The target is a HIT family protein from Geobacteraceae.

Target sequence: MLGFAKKCPFCSDEISHRILMEQGTVFAVEDLYPVTQGHLLVIPRRHTLDYFSMTDEERFDAQQMLLALREQIMRYDSTVQGFNIGVNCGPVAGQSILHAHIHLIPRREGIELFSRHFGYLGSSRS

Starting nanobody sequence: EVQLLESGGGEVQPGGSLRLSCAASGFSVSDFPMSWYRQAPGKQREWVSTILVGGWPLYAESVKGRFTISRDNAKNTLYLQMSSLRAEDTAVYYCARIPPPGGSDDPDDLEAVWGQGTLVTVKP

Every structure and binding outcome here comes from prediction, not measurement.

## Variant 1: two CDR2 rings

What's the binding verdict on P57→F/Y59→T?

Result: Unfavorable, with much weaker predicted binding.

In the starting binder, P57 rests against target Y76, and the Y59 backbone hydrogen-bonds to target Q72. The variant has no reliable pose. Losing proline's rigidity may unsettle this stretch, though either change could be responsible. The start remains the template, the best design so far.

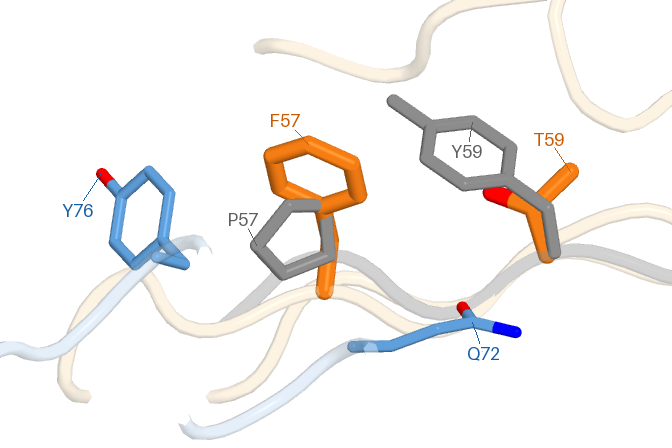
P57→F/Y59→T overlaid on the template pose near target Q72 and Y76, with old side chains gray, new ones orange and target residues blue. Dashes in these pictures mark polar contacts in a single prediction; the text goes by what most predictions agree on, which may be fewer bonds.

## Variant 2: methionine and aspartate

Would S35→M/I98→D bind any differently from the template?

Result: Yes, it is predicted to bind far more weakly.

Binder S35 in CDR1 only grazes target I19, while I98 in CDR3 lies against target H17 and R18. The variant cannot be placed confidently. Crowding by methionine or the cost of burying aspartate could explain that.

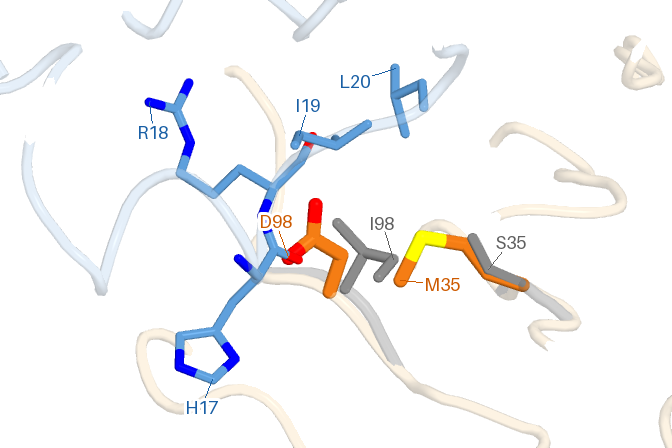
S35→M/I98→D overlaid on the template pose beside target H17 through L20.

## Variant 3: positions 52 and 101

True or false: would L52→D/P101→M favor binding?

Result: False; predicted binding falls sharply.

The template sets L52 against target L20 and P101 against target E30. No dependable pose emerges after the changes. A charged aspartate is a plausible misfit beside leucine, but its effect is not isolated.

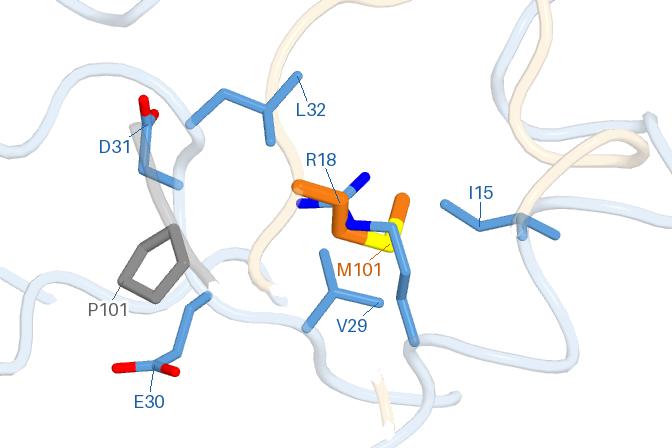
P101→M overlaid on the template pose near target R18, E30 and L32.

## Variant 4: larger side chains

Does T50→Y/G102→L favor or disfavor binding?

Result: It strongly disfavors binding in the prediction.

Binder T50 nestles against target L20 and hydrogen-bonds to its backbone, while binder G102 skims target L32. The variant's pose is uncertain, but tyrosine may be too large for threonine's close fit.

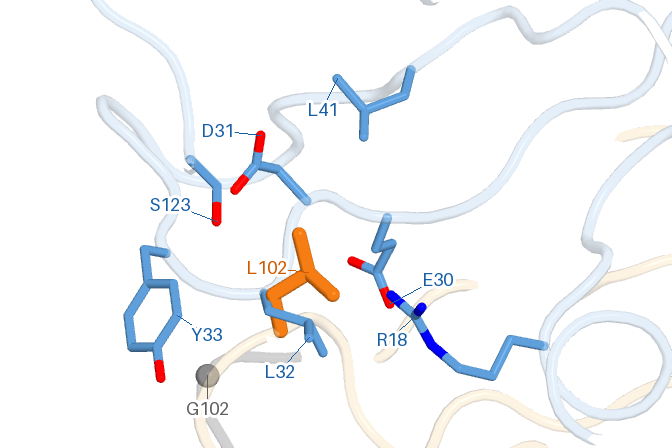
G102→L overlaid on the template pose near target D31, L32 and Y33.

## Variant 5: arginine in CDR2

What should we expect V53→R to do to binding?

Result: Probably strengthen it greatly. This becomes the template.

Binder V53 has no consistent partner, whereas R53 forms a salt bridge with target E30. The long, positive side chain reaching that acid probably explains the gain. Elsewhere, binder A112 gains a backbone hydrogen bond to target H17, and binder L58 loses contact with target M21.

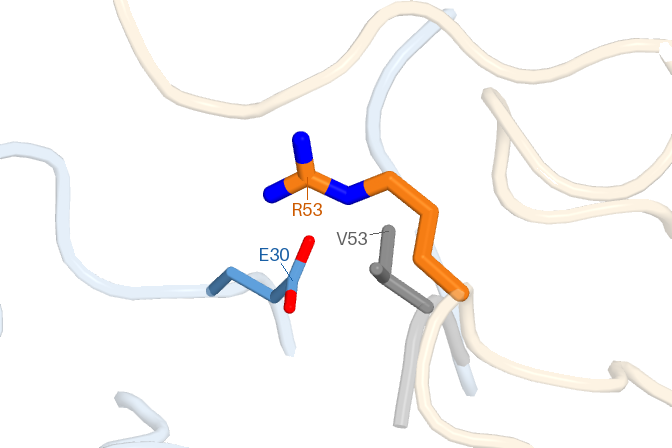
V53→R with target E30.

## Variant 6: isoleucine in CDR3

What's the verdict on E111→I?

Result: Unfavorable, with far weaker computed binding.

Binder E111 only brushes target H17, yet replacing it with nonpolar isoleucine leaves no convincing pose. So faint a contact does not explain the loss.

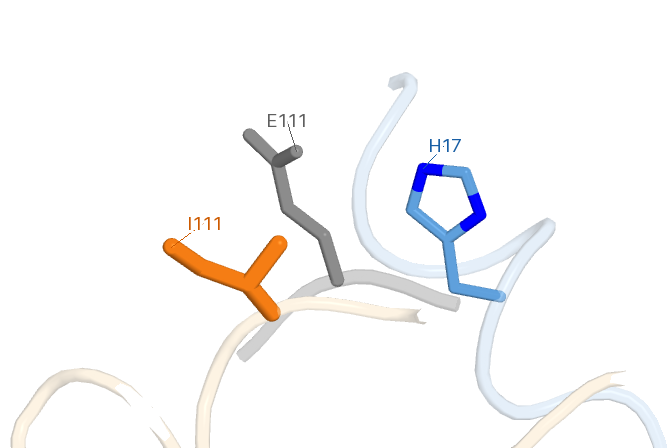
E111→I with target H17.

## Variant 7: two prolines

Would P33→A/P101→S make any difference to binding?

Result: Yes, predicted binding is weaker.

In CDR1, P33 sits against target L20, which alanine hardly reaches. Binder S101 keeps proline's contact with target E30. The binder gains a backbone hydrogen bond from P100 to target R18, but loses bonds from Y37 and A112 to target E22 and H17, plus K64's contact with target Q72. Removing two rigid residues may loosen the fit.

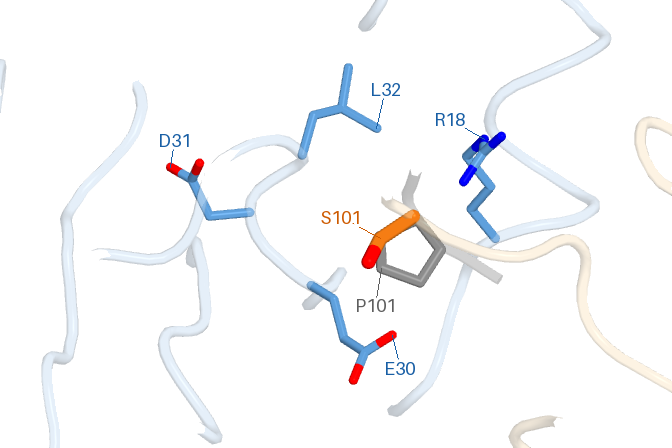
P101→S near target R18, E30, D31 and L32.

## Variant 8: branched side chains

True or false: would L52→V/P57→I favor binding?

Result: False; modelled binding is much weaker.

Binder L52 and P57 lean on target L20 and Y76, respectively. Both replacements are nonpolar, yet the variant finds no trustworthy pose, suggesting that shape matters at one or both sites.

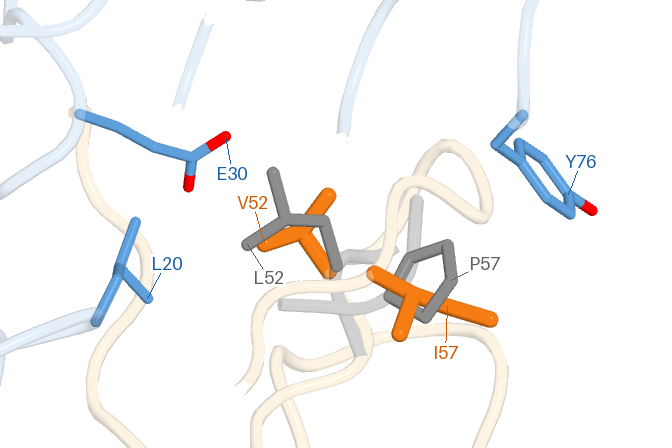
L52→V/P57→I overlaid on the template pose near target L20, E30 and Y76.

## Variant 9: glycine out, glycine in

Does G54→Q/P99→G help or hinder binding?

Result: It helps predicted binding, and both changes join the template.

Binder P99 presses against target H17 and R18, whereas G99 makes a backbone-to-backbone hydrogen bond with H17. Glycine offers flexibility and the backbone NH that proline lacks, which may allow this pairing. Binder position 54, previously without a steady partner, now lightly touches target E30, Q37 and G38. Either change could contribute.

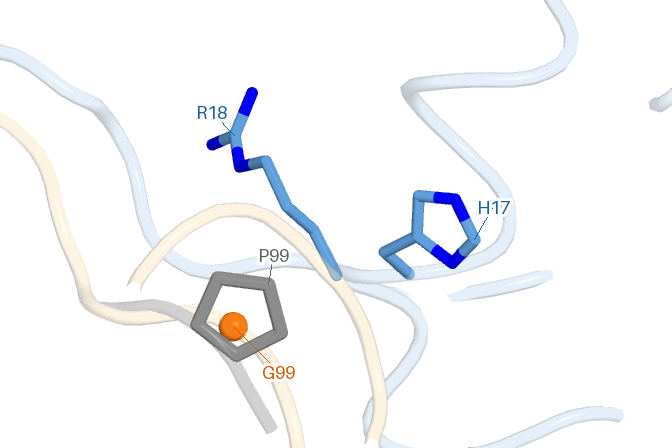
P99→G beside target H17 and R18.

## Variant 10: two CDR3 glycines

What would you expect G99→S/G102→L to do to binding?

Result: Probably weaken it considerably.

Binder S99 loses the backbone bond to target H17, keeping only glancing contacts. Binder L102 settles against target L32 and P34, and L58 gains target Q72, but P101 loses target E30. The added packing apparently cannot offset a disturbed CDR3.

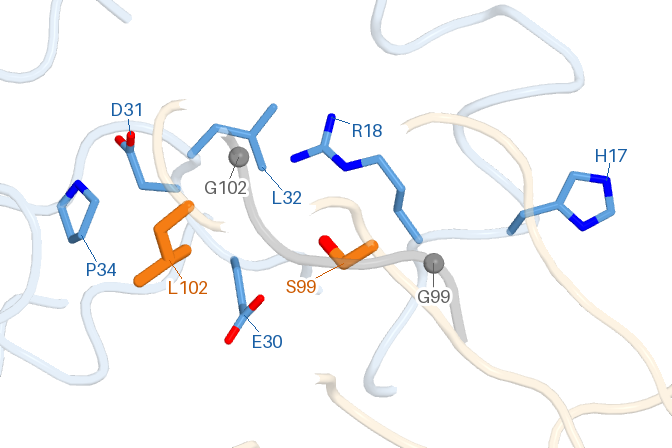
G99→S/G102→L near target H17, R18, E30, L32 and P34.

## Variant 11: an aromatic and a charge

What's the binding verdict on W56→F/E111→R?

Result: Unfavorable, with weaker predicted binding.

Binder W56 lies against target G38, I73, D77 and V80 and hydrogen-bonds to D77. Phenylalanine, smaller and without a ring NH, loses that bond and contacts target Q72, I73 and Y76. Binder Q54 gains a backbone bond to target Y76, while R111 gives up glutamate's faint touch on target H17. Tryptophan's loss is a plausible cause, though not tested alone.

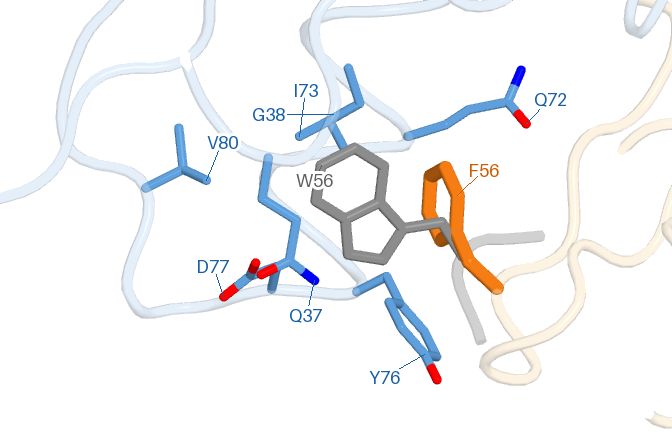
W56→F among target G38, Q72, I73, Y76, D77 and V80.

## Variant 12: threonine at 110

Would L110→T bind any differently?

Result: No, predicted binding is essentially unchanged, so the template stays.

Leucine and threonine both merely graze target H17, suggesting that leucine's bulk contributes little here.

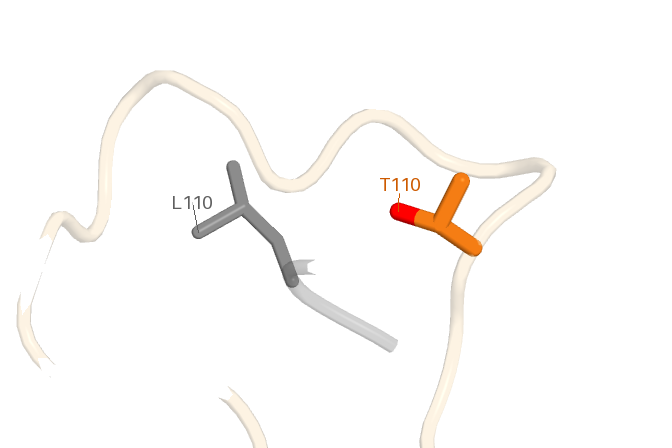
L110→T, with the old binder overlaid on the new pose.

## Variant 13: asparagine at 101

True or false: would P101→N favor binding?

Result: False; computed binding is about the same, and the template keeps proline.

Binder N101 drops the contact with target E30 and finds no steady replacement, so that contact appears dispensable.

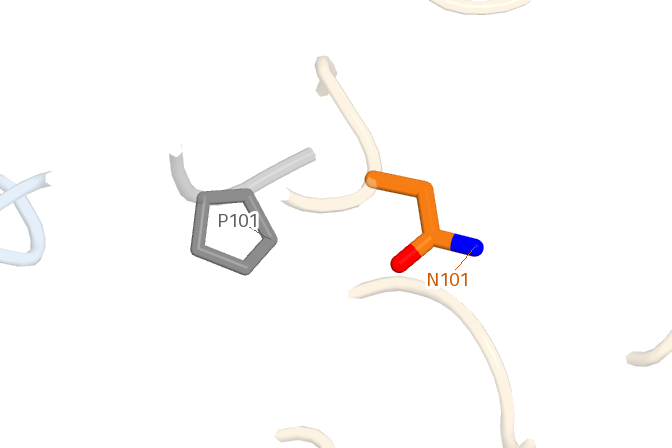
P101→N, with the old binder overlaid on the new pose.

## Variant 14: lysine at 59

Does Y59→K favor or disfavor binding?

Result: Neither, according to the prediction. The template keeps tyrosine.

Both residues hydrogen-bond to target Q72 through their backbone, which probably explains why such different side chains are tolerated.

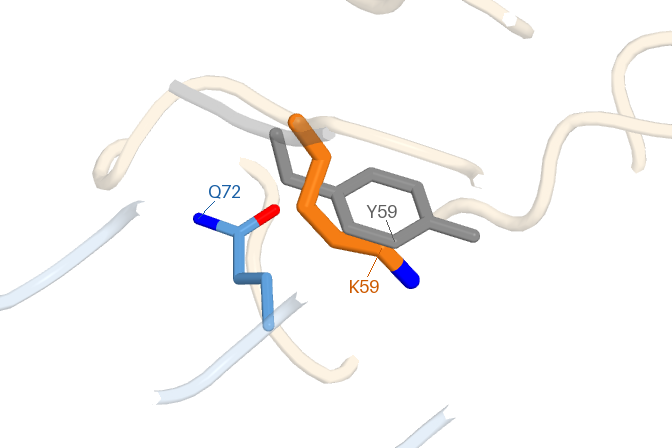
Y59→K with target Q72.

## Variant 15: nonpolar changes in CDR3

What should G102→L/E111→I do to binding, if anything?

Result: Probably nothing; it is predicted to match the template, which stays.

Binder L102 adds packing against target L32 and P34, while I111 has no consistent partner. E111→I alone is very costly in variant 6, so its effect seems to depend on the surrounding sequence. Tolerance of L102 here also casts suspicion on S99 in variant 10.

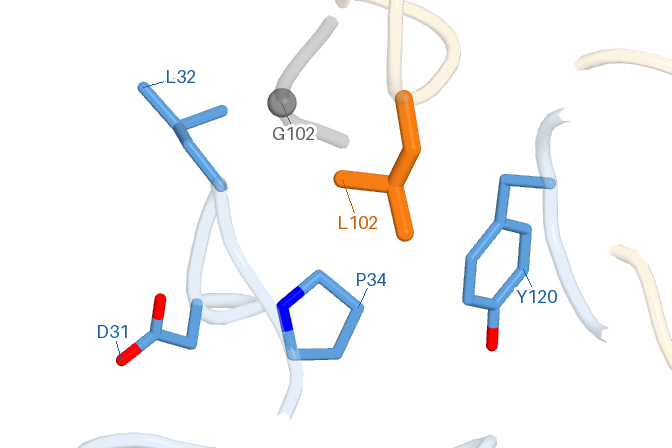
G102→L near target L32 and P34, with the old binder overlaid on the new pose.

## Variant 16: polar changes in CDR3

What's the verdict on L110→N/A112→S?

Result: Favorable, with stronger predicted binding. Both changes enter the template.

Where binder L110 only skims target H17, N110 makes a backbone hydrogen bond to target R18. Binder S112 keeps alanine's packing and backbone bond with H17, and its hydroxyl adds a further bond. Binder P100 also gains a backbone bond to R18, and E111 closes against H17. Together, the changes seem to seat CDR3 more snugly on this polar patch.

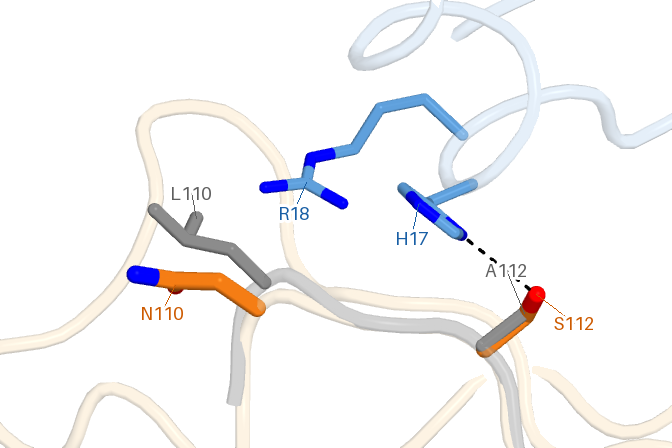
L110→N/A112→S beside target H17 and R18.

## Variant 17: positions 99 and 101

Would G99→S/P101→F bind differently from the template?

Result: Yes, far more weakly in the prediction.

Binder F101 trades target E30 for F10, I15, R18 and L32. S99 keeps the backbone bond to target H17 this time and presses against H17 and R18. However, binder N110 and S112 lose their backbone bonds to that pair, and E111 loses its packing. Added bulk may displace the rest of the loop.

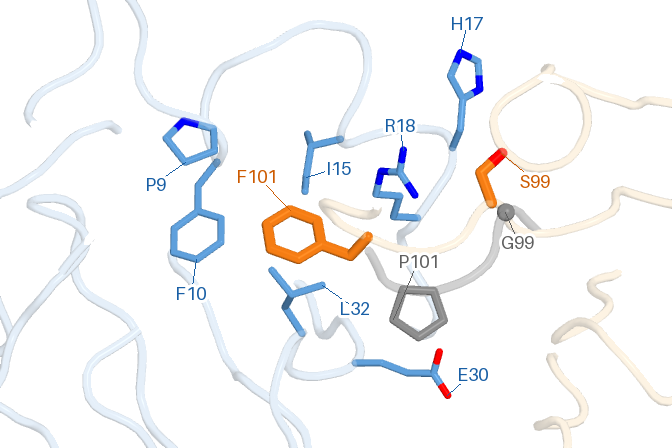
G99→S/P101→F near target F10, I15, H17, R18 and L32.

## Variant 18: positions 98 and 112

True or false: would I98→T/S112→H favor binding?

Result: False; predicted binding drops steeply.

Binder T98 still contacts target R18. H112 rests against target H17 but loses serine's side-chain and backbone hydrogen bonds, perhaps because its ring is too bulky. Binder N110 gains a backbone bond to H17, while framework Y37 loses its bond to target E22. The two changes' effects cannot be separated.

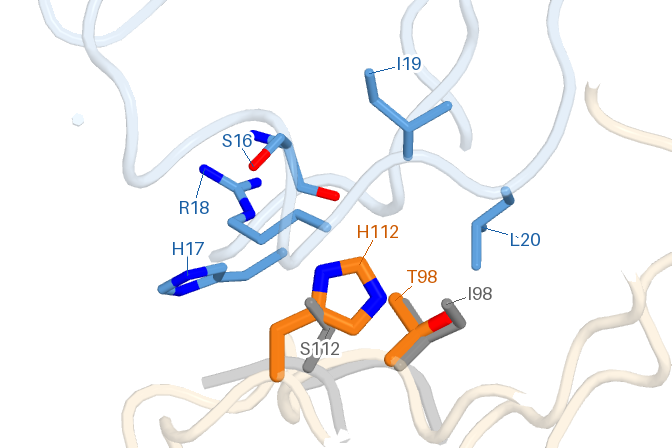
I98→T/S112→H beside target S16 through L20.

## What this target wants

The best design is variant 16, carrying V53→R/G54→Q/P99→G/L110→N/A112→S. It is predicted to bind far more strongly than the start.

Final sequence: EVQLLESGGGEVQPGGSLRLSCAASGFSVSDFPMSWYRQAPGKQREWVSTILRQGWPLYAESVKGRFTISRDNAKNTLYLQMSSLRAEDTAVYYCARIGPPGGSDDPDDNESVWGQGTLVTVKP

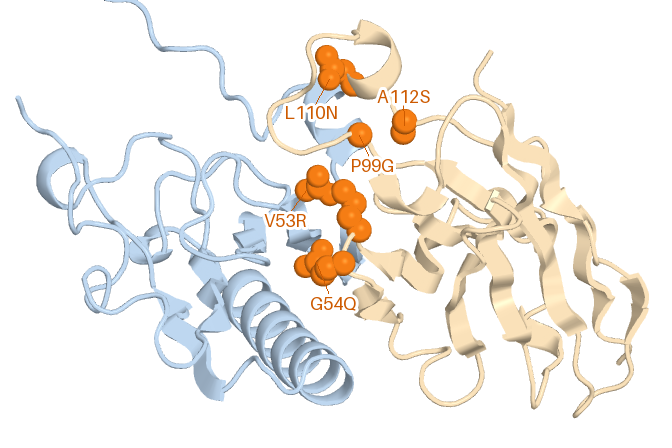
The final complex, with the target pale blue, the binder pale orange and side chains that differ from the start as orange spheres.

The predictions favor close packing around target L20 by binder P33, W47, T50 and L52, with W47 and T50 also bonding to its backbone. They favor keeping binder W56 for its broad ring and bond to target D77, and P57 against target Y76. Charge pairing provides the clearest single gain, binder R53 opposite target E30, alongside the existing bridge from binder K64 to target E71.

At target H17 and R18, the predictions prefer a CDR3 that can make backbone hydrogen bonds, with nonpolar I98, glycine at 99 and compact polar residues at 110 and 112. Binder positions 59 and 101 tolerate lysine and asparagine, respectively.

They disfavor variants with bulk at binder 50 or 112, aspartate at 52 or 98, serine at 99, or replacements for W56 and P57, although these warnings all come from paired changes. Extra nonpolar contact at 101 or 102 brings no predicted gain in the combinations tried, so preserving the loop's hydrogen bonds looks like the better priority.